A binder for this MarR family transcriptional regulator from Lactobacillales faces a chemically mixed surface. Acidic and basic side chains lie among aromatic rings, small polar groups and exposed backbone. Covering such a site means displacing water while supplying partners for the polar groups that become buried. Nothing here has been measured, and both the structures and the effects on binding are computational predictions.

Target sequence: METISQTFSELYDKILIRYENSSERSRQVPDLSASDEQYINFLYELDQPTLTSFAEKSQISKPAATRIIQRFLKKGYLSKQPSSQDKRVSYLHLSQQLRAYCQNSYHLFDQVFLQTISVLSPAERTQLAYLMDKVNQQL

Starting minibinder, 82 residues: MPGPRTAREKLERARAMLDELRERGLISEAEYRRYRRELEAIARSIEDNGGELTDEQEDAINGLFALLQRFAKRFRFRRRRR

Backbone model:
Amino acid sequence: METISQTFSELYDKILIRYENSSERSRQVPDLSASDEQYINFLYELDQPTLTSFAEKSQISKPAATRIIQRFLKKGYLSKQPSSQDKRVSYLHLSQQLRAYCQNSYHLFDQVFLQTISVLSPAERTQLAYLMDKVNQQL
Amino acid sequence: MPGPRTAREKLERARAMLDELRERGLISEAEYRRYRRELEAIARSIEDNGGELTDEQEDAINGLFALLQRFAKRFRFRRRRR
């Protein structure tokens, strides 16, 4: 009999492969490099990103973060909004196109996951969510 | 920030990580080809610059490496095979 950890590992792999196949078909920003894509993902994941929070999230120096932000401003990937409360702080906003791109990637994973577990009844899905959350909260 | 030798080490580790993901069937062939092309374009850009790393090349290596590390972390529960 397969262990619960082996079953989880197989399920996890199957879900991620389905997500990758769907993500490949959904790609909408043809000239975006993989490295820039990852920096854009870091910006998207932050709430009201600043130079400092972006540098910390990306695990890069502030000078490197400044170079990347300047390049993204020139390319139209970002805009700045100065803080009214601290003139030394500017918030970074992804363009509408790139926000939609990032949202689509996260929605796609959610769609793939929900399709995968659609064989479960509503009660079973509720219990699964409860059990997963219970474990996740201890991590 | 790590120096030029560290960035070259990340480039080599990114190559190995990408090949491992492909070997285990954990990325699509289209994604493998895309990331491989970008990785080798960075390597060629370094050679074209006389082997010296520019700030932009280091930023690109670090971004690609971060992407692959996050991707690999999604699969770290999976058993490795030779």

The binder meets the target through its second and third helices. Each candidate carries substitutions in the binder and is compared with the working design, the best one found up to that point.

## Candidate 1: position 67

With Leu67Ile, predicted affinity rises. On the binder's third helix, both leucine and isoleucine rest against target Ala34 and Gln38, while binder Phe75 loses touch with target Leu16. Branching closer to the backbone may give a better fit, although the contacts show no clear reason for the gain. This becomes the working design.

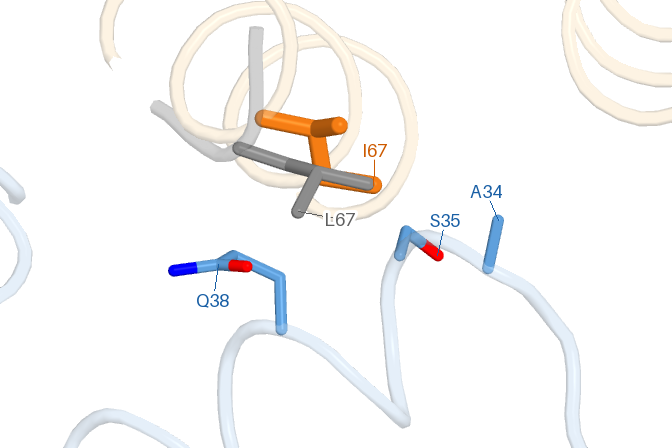
Leu67Ile beside target Ala34, Ser35 and Gln38, with the old side chain gray, the new one orange and target residues blue. The close-ups each come from a single predicted structure, whose polar contacts are dashed; some don't hold up in repeat predictions, and the text doesn't count them.

## Candidate 2: positions 10, 38 and 55

Lys10Gly, Glu38Val and Asp55Tyr together make predicted affinity fall sharply, and the binder cannot be placed reliably. Lys10, in the first helix, has no consistent target partner. Glu38, in the second, hydrogen-bonds to the backbone of target Ala34, and Asp55, in the third, forms a salt bridge with target Arg67. Both carboxylates disappear and glycine may loosen a helix, so there are several possible causes. The candidate is dropped.

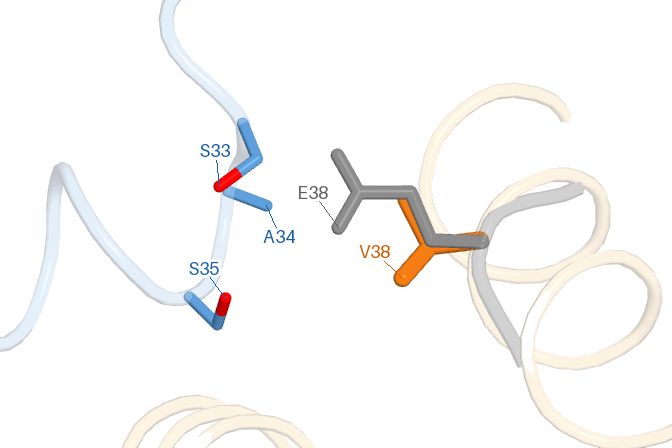
Glu38Val laid onto the earlier design's pose, near target Ser33, Ala34 and Ser35.

## Candidate 3: position 66

The predicted effect of Ala66Tyr is strongly negative. The alanine's methyl group, on the third helix, touches target Phe42, but with tyrosine no dependable binding arrangement emerges. The large ring may be hard to accommodate in this version of the interface. Alanine stays.

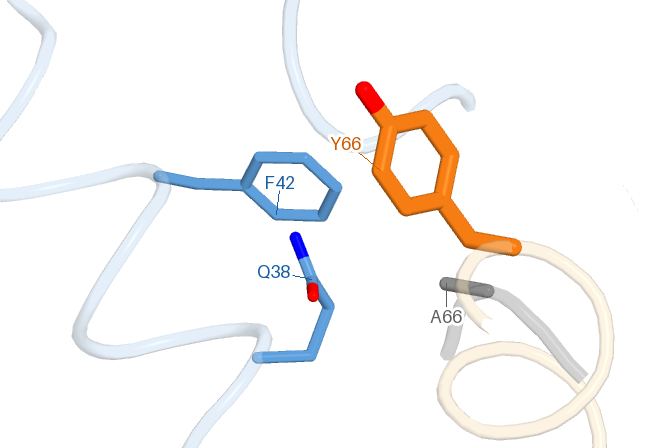
Ala66Tyr near target Gln38 and Phe42.

## Candidate 4: positions 34 and 62

When Arg34Tyr is paired with Asn62Trp, predicted affinity falls steeply and the binder's position becomes uncertain. Binder Arg34, in the second helix, donates a hydrogen bond to the backbone of target Leu32 and pairs with target Glu37. Tyrosine cannot reproduce that combination. Tryptophan also adds considerable bulk where Asn62 meets target Ile60, so either change could be responsible. Neither is kept.

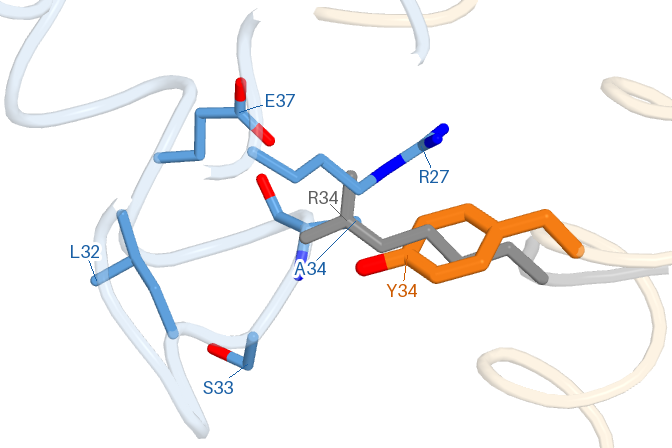
Arg34Tyr laid onto the earlier design's pose, near target Arg27, Leu32, Ser33, Ala34 and Glu37.

## Candidate 5: position 38

Glu38Val alone has a large negative predicted effect, again leaving no trustworthy model of the complex. The glutamate lies against target Ser33 and Ala34 and accepts a backbone hydrogen bond at the start of a target helix, where exposed amide groups favor a negative charge. Valine is short and nonpolar and cannot cap them. This substitution would suffice to explain candidate 2, and Glu38 is retained.

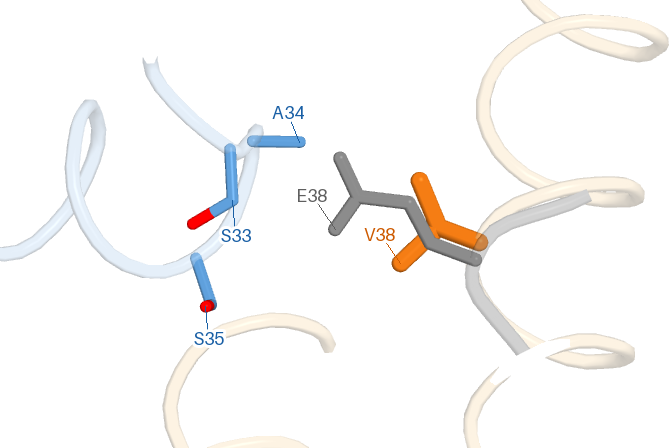
Glu38Val laid onto the earlier design's pose, beside target Ser33, Ala34 and Ser35.

## Candidate 6: positions 34 and 67

Predicted affinity falls with Arg34Gln and Ile67His. Glutamine holds none of the arginine's contacts with target Leu32, Ala34 and Glu37. Histidine keeps the isoleucine's neighbors, target Ala34 and Gln38, and adds a hydrogen bond to the latter. That bond may be too little to repay the lost salt bridge, though the two effects cannot be separated. The working design stands.

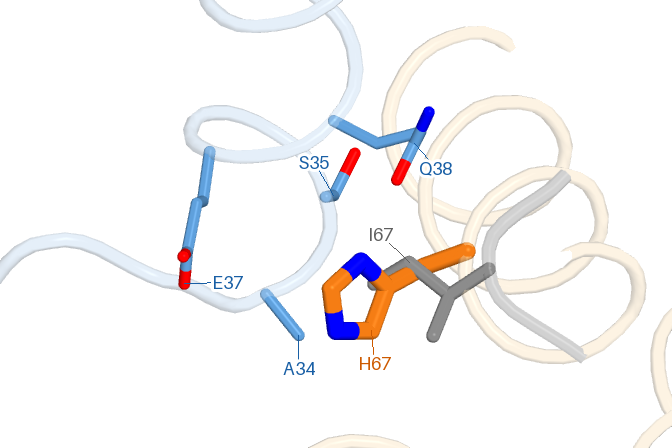
Ile67His among target Ala34, Ser35, Glu37 and Gln38.

## Candidate 7: positions 61 and 71

Ile61Leu and Phe71Lys, both in the third helix, have a positive predicted effect. Position 61 has no lasting target contact with either residue. At position 71, a nonpolar ring against target Glu20 gives way to a lysine that forms a salt bridge with it, and binder Arg70 comes to rest against target Phe42. Charge pairing is the likelier explanation, but the leucine could contribute through the binder's own structure. Both enter the working design.

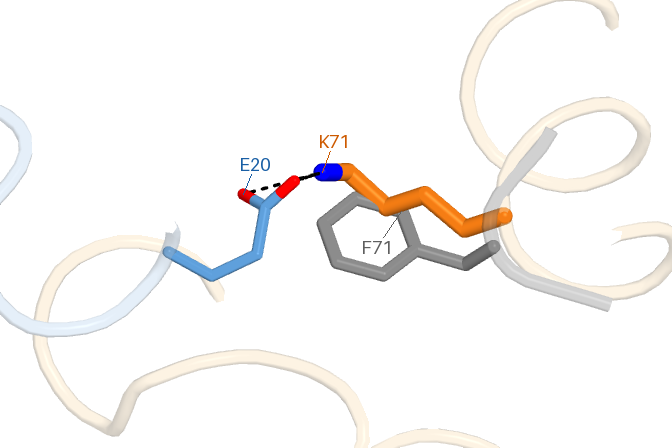
Phe71Lys next to target Glu20.

## Candidate 8: positions 27 and 66

Combining Ile27Val with Ala66Tyr leaves predicted affinity about level. Loop position 27 makes no regular target contact before or after. Tyr66 now finds room against target Gln38 and Phe42, but binder Arg70 loses Phe42. Binder Glu38 trades its packing with target Ser33 and Ala34 for hydrogen bonds to Ser35. The gains and losses appear to cancel, and the pair is not adopted.

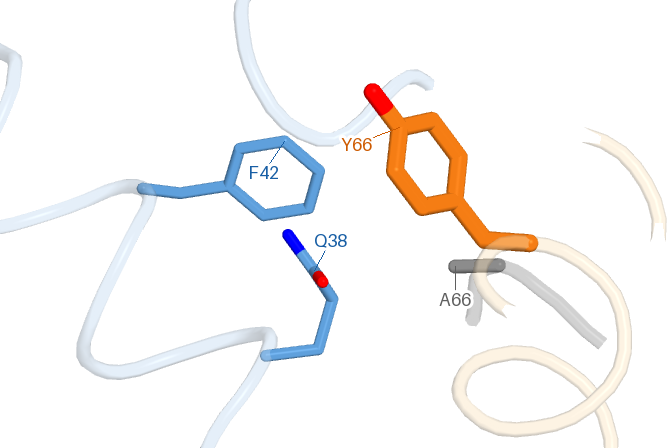
Ala66Tyr against target Gln38 and Phe42.

## Candidate 9: position 31

The predicted effect of Glu31Tyr is roughly neutral. This second-helix glutamate sits near the like charge of target Glu20. Tyrosine removes the repulsion, lies along target Glu20 and Glu24, and hydrogen-bonds to target Ser23, while binder Ser28 also bonds to Glu20. Elsewhere, binder Asp59 and Gly63 lose their backbone hydrogen bonds to target Tyr39. One end of the interface seems to gain at the other's expense, and the working design is unchanged.

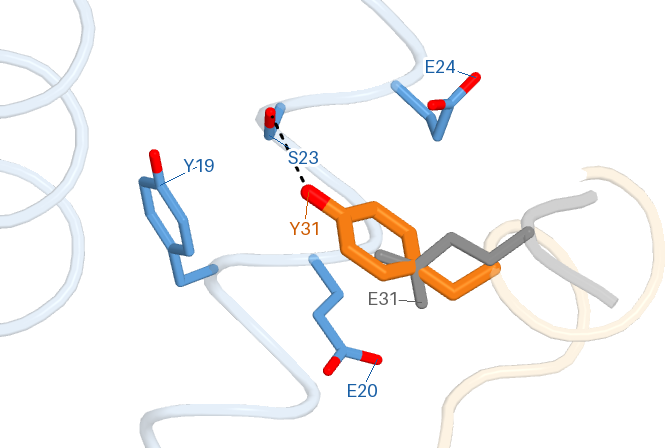
Glu31Tyr near target Tyr19, Glu20, Ser23 and Glu24.

## Candidate 10: position 66

Ala66Tyr, made alone in the current working design, causes predicted affinity to fall. The ring covers target Gln38 as well as Phe42, but binder Arg70 loses both its contact with Phe42 and its salt bridge to target Glu45. Relief of the repulsion between Arg70 and target Lys57 apparently does not compensate. The substitution is set aside, though its penalty is milder than in candidate 3, which shows that its surroundings matter.

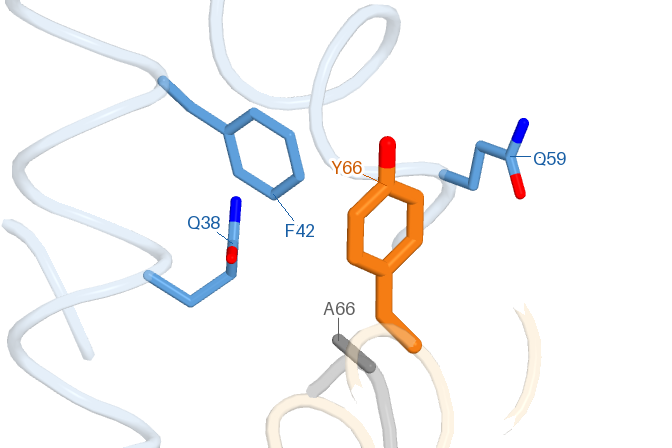
Ala66Tyr with target Gln38, Phe42 and Gln59.

## Candidate 11: positions 34, 55 and 64

For Arg34Ile, Asp55Glu and Leu64Phe, the predicted effect is severely negative, with no convincing placement on the target. Isoleucine can supply neither the arginine's hydrogen bond to target Leu32 nor its charge for target Glu37. Glutamate preserves the charge facing target Arg67 but changes its reach, and phenylalanine enlarges a residue that only grazes target Ala34 and Ser35. Losing the arginine is a plausible cause, although it is not isolated. None is carried forward.

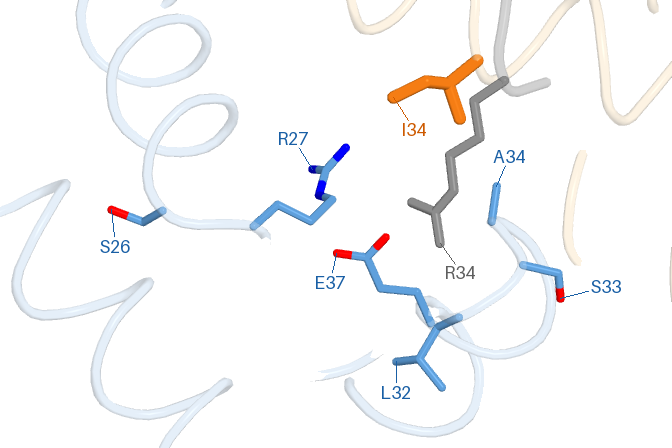
Arg34Ile near target Ser26, Arg27, Leu32, Ser33, Ala34 and Glu37.

## Candidate 12: positions 28, 63 and 79

Predicted affinity falls on introducing Ser28Ala, Gly63Ala and Arg79Leu. In the loops, Ala28 sits more closely against target Glu20 and Asn21, while Leu79 gives up a marginal contact with target Asp13. In the third helix, Ala63 touches target Ser35 and Tyr39 but lacks the glycine's backbone hydrogen bond to Tyr39. Binder Ala66 and Ile67 lose target Phe42 and Ala34, respectively. Salt bridges gained elsewhere do not rescue the candidate, and it is discarded.

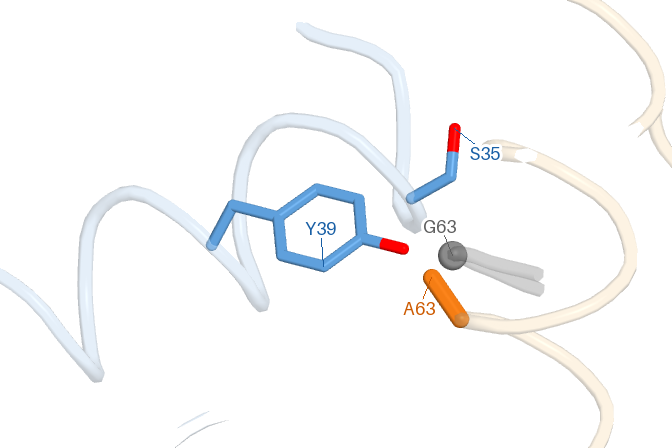
Gly63Ala beside target Ser35 and Tyr39.

## Candidate 13: positions 26, 70 and 74

Leu26Ile, Arg70Tyr and Arg74Asn have a negative predicted effect. On the third helix, Arg70 touches target Phe42 and pairs with target Glu45, while Arg74 pairs with target Glu20, which loop residue Leu26 only brushes. None of the replacements holds a target contact, and the binder shifts position. Removing positive charges from an acidic surface probably contributes. The original residues remain.

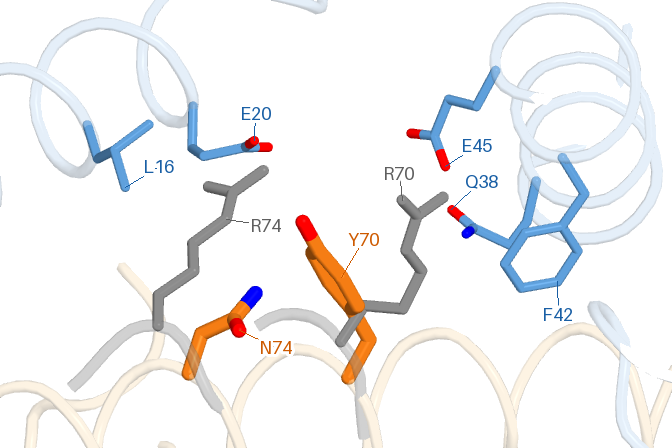
Arg70Tyr and Arg74Asn near target Leu16, Glu20, Gln38, Phe42 and Glu45.

## Candidate 14: position 63

With Gly63Ala by itself, predicted affinity falls. As in candidate 12, packing against target Ser35 and Tyr39 replaces the backbone hydrogen bond. Binder Asp59, Ala66 and Ile67 lose their hold on target Ile68, Phe42 and Ala34, respectively, although binder Arg74 gains a salt bridge to target Asp13. In this setting the added methyl may act as a spacer that lifts its neighbors away. Glycine is kept.

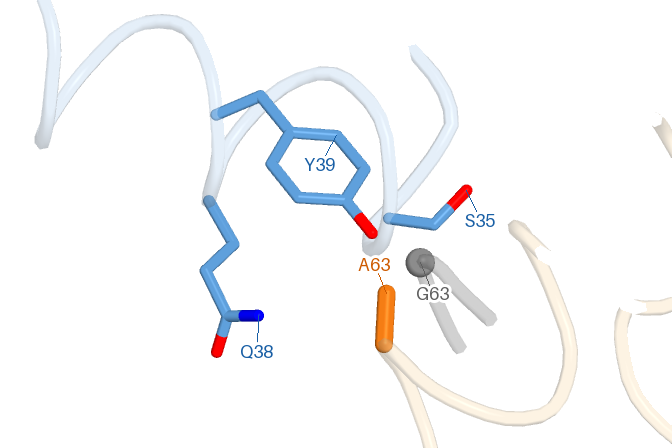
Gly63Ala near target Ser35, Gln38 and Tyr39.

## Candidate 15: positions 31, 63 and 66

When Glu31Tyr, Gly63Ala and Ala66Tyr are combined, predicted affinity rises. Tyr31 replaces the repulsion at target Glu20 with packing and hydrogen-bonds to target Ser23. Nearby, binder Ser28 bonds to target Glu20 and binder Ala30 meets target Glu24. Ala63 rests against target Ser35 and Tyr39, and Tyr66 against target Gln38 and Phe42, although binder Glu38 and Ile67 give up some packing around target Ala34.

Individually, these substitutions are neutral or harmful in the same working design, so the gain belongs to the combination. Perhaps Ala63 opens a gap that alanine at position 66 cannot span but tyrosine can, while Tyr31 secures the other end. All three join the working design.

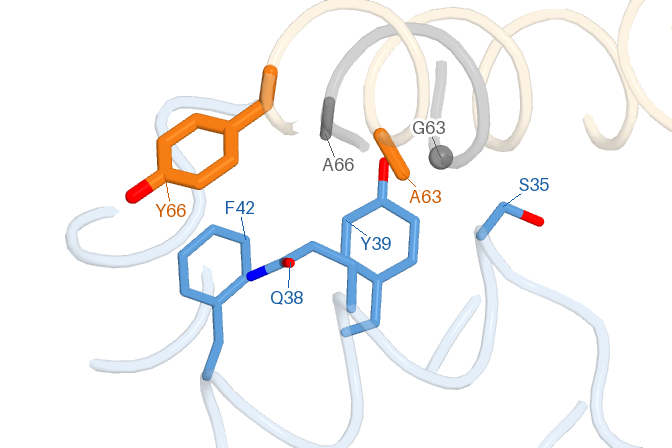
Gly63Ala and Ala66Tyr with target Ser35, Gln38, Tyr39 and Phe42.

## Candidate 16: positions 28, 38 and 77

Ser28Tyr, Glu38Asp and Phe77Leu bring a large fall in predicted affinity, and the binding geometry becomes unreliable. Tyrosine may be too bulky where the serine hydrogen-bonds to target Glu20. Aspartate keeps the glutamate's charge but may be too short to reach the backbone of target Ala34 and Ser35. Phe77 has only a glancing contact with target Ser9. No single cause can be assigned, and all three are rejected.

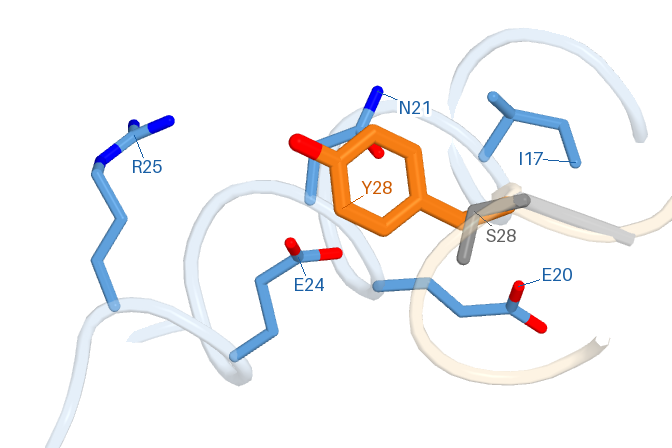
Ser28Tyr laid onto the earlier design's pose, near target Ile17, Glu20, Asn21, Glu24 and Arg25.

## Candidate 17: positions 13 and 27

The predicted effect of Arg13Tyr with Ile27Val is negative. Position 13, in the first helix, does not engage the target, and Ile27 only skims target Ile17 and Glu20. Yet binder Ser28 and Tyr31 lose their hydrogen bonds to target Glu20 and Ser23, even as binder Arg34 and Leu64 gain some packing. The substitutions may act indirectly by altering the support for the loop. They are not retained.

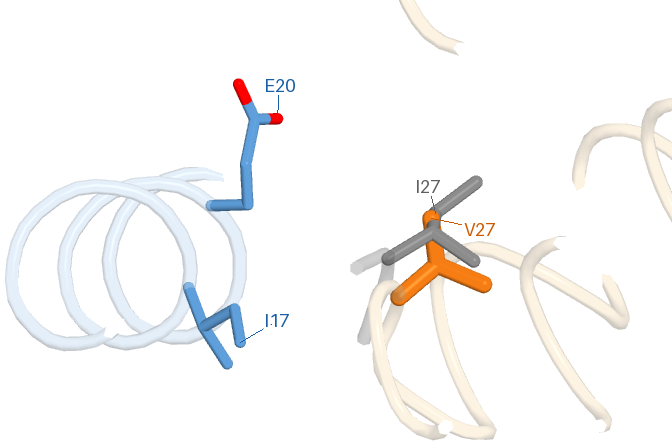
Ile27Val near target Ile17 and Glu20.

## Candidate 18: positions 23 and 52

Predicted affinity is essentially unchanged by Glu23Arg and Glu52Arg. These positions, in the first helix and a loop, have no persistent target partner with either charge. Positive charge placed away from the interface appears to offer little, and the working design stays as it is.

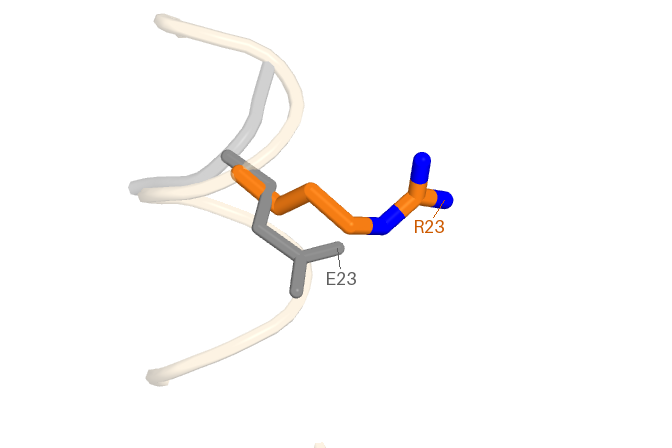
Glu23Arg, with no target residue close enough to be drawn.

## What the target asks of a binder

The best design overall is candidate 15, whose predicted affinity is far above that of the starting design and whose interface is modelled with confidence. It carries Glu31Tyr, Ile61Leu, Gly63Ala, Ala66Tyr, Leu67Ile and Phe71Lys.

Final sequence: MPGPRTAREKLERARAMLDELRERGLISEAYYRRYRRELEAIARSIEDNGGELTDEQEDALNALFYILQRKAKRFRFRRRRR

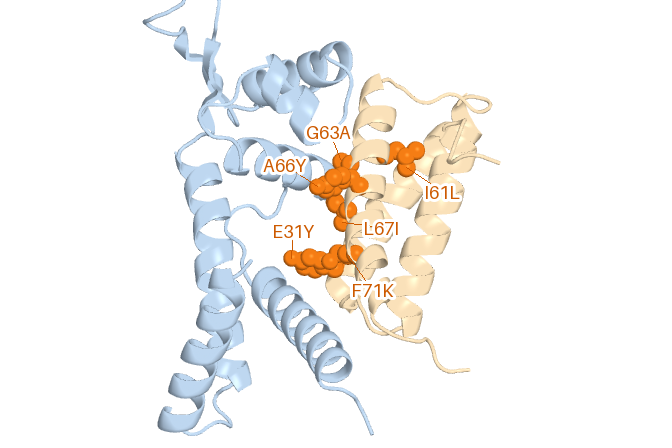
The final complex, with the target pale blue, the binder pale orange and side chains that differ from the start shown as orange spheres.

The predictions favor a polar anchor on the binder's second helix. Glu38 caps the backbone of target Ala34 and Ser35, and Arg34 bonds to the target's Leu32 and Ser33 backbone and pairs with its Glu37. The evidence for Glu38 is direct, whereas Arg34 is only ever replaced in combination.

Charges are favored where they have partners: binder Lys71 at target Glu20, binder Arg74 and Arg78 at target Asp13, and binder Asp59 at target Arg67. Around target Glu20 and Ser23, the hydroxyl-bearing Ser28 and Tyr31 provide hydrogen bonds. Along the third helix, small Ala63, aromatic Tyr66 and branched Ile67 cover target Ser35, Gln38, Tyr39 and Phe42.

The predictions argue against a short nonpolar residue at position 38, against stripping the interface of its arginines, and against enlarging position 63 or 66 alone. Added bulk at those two positions is favored as a set, together with Tyr31.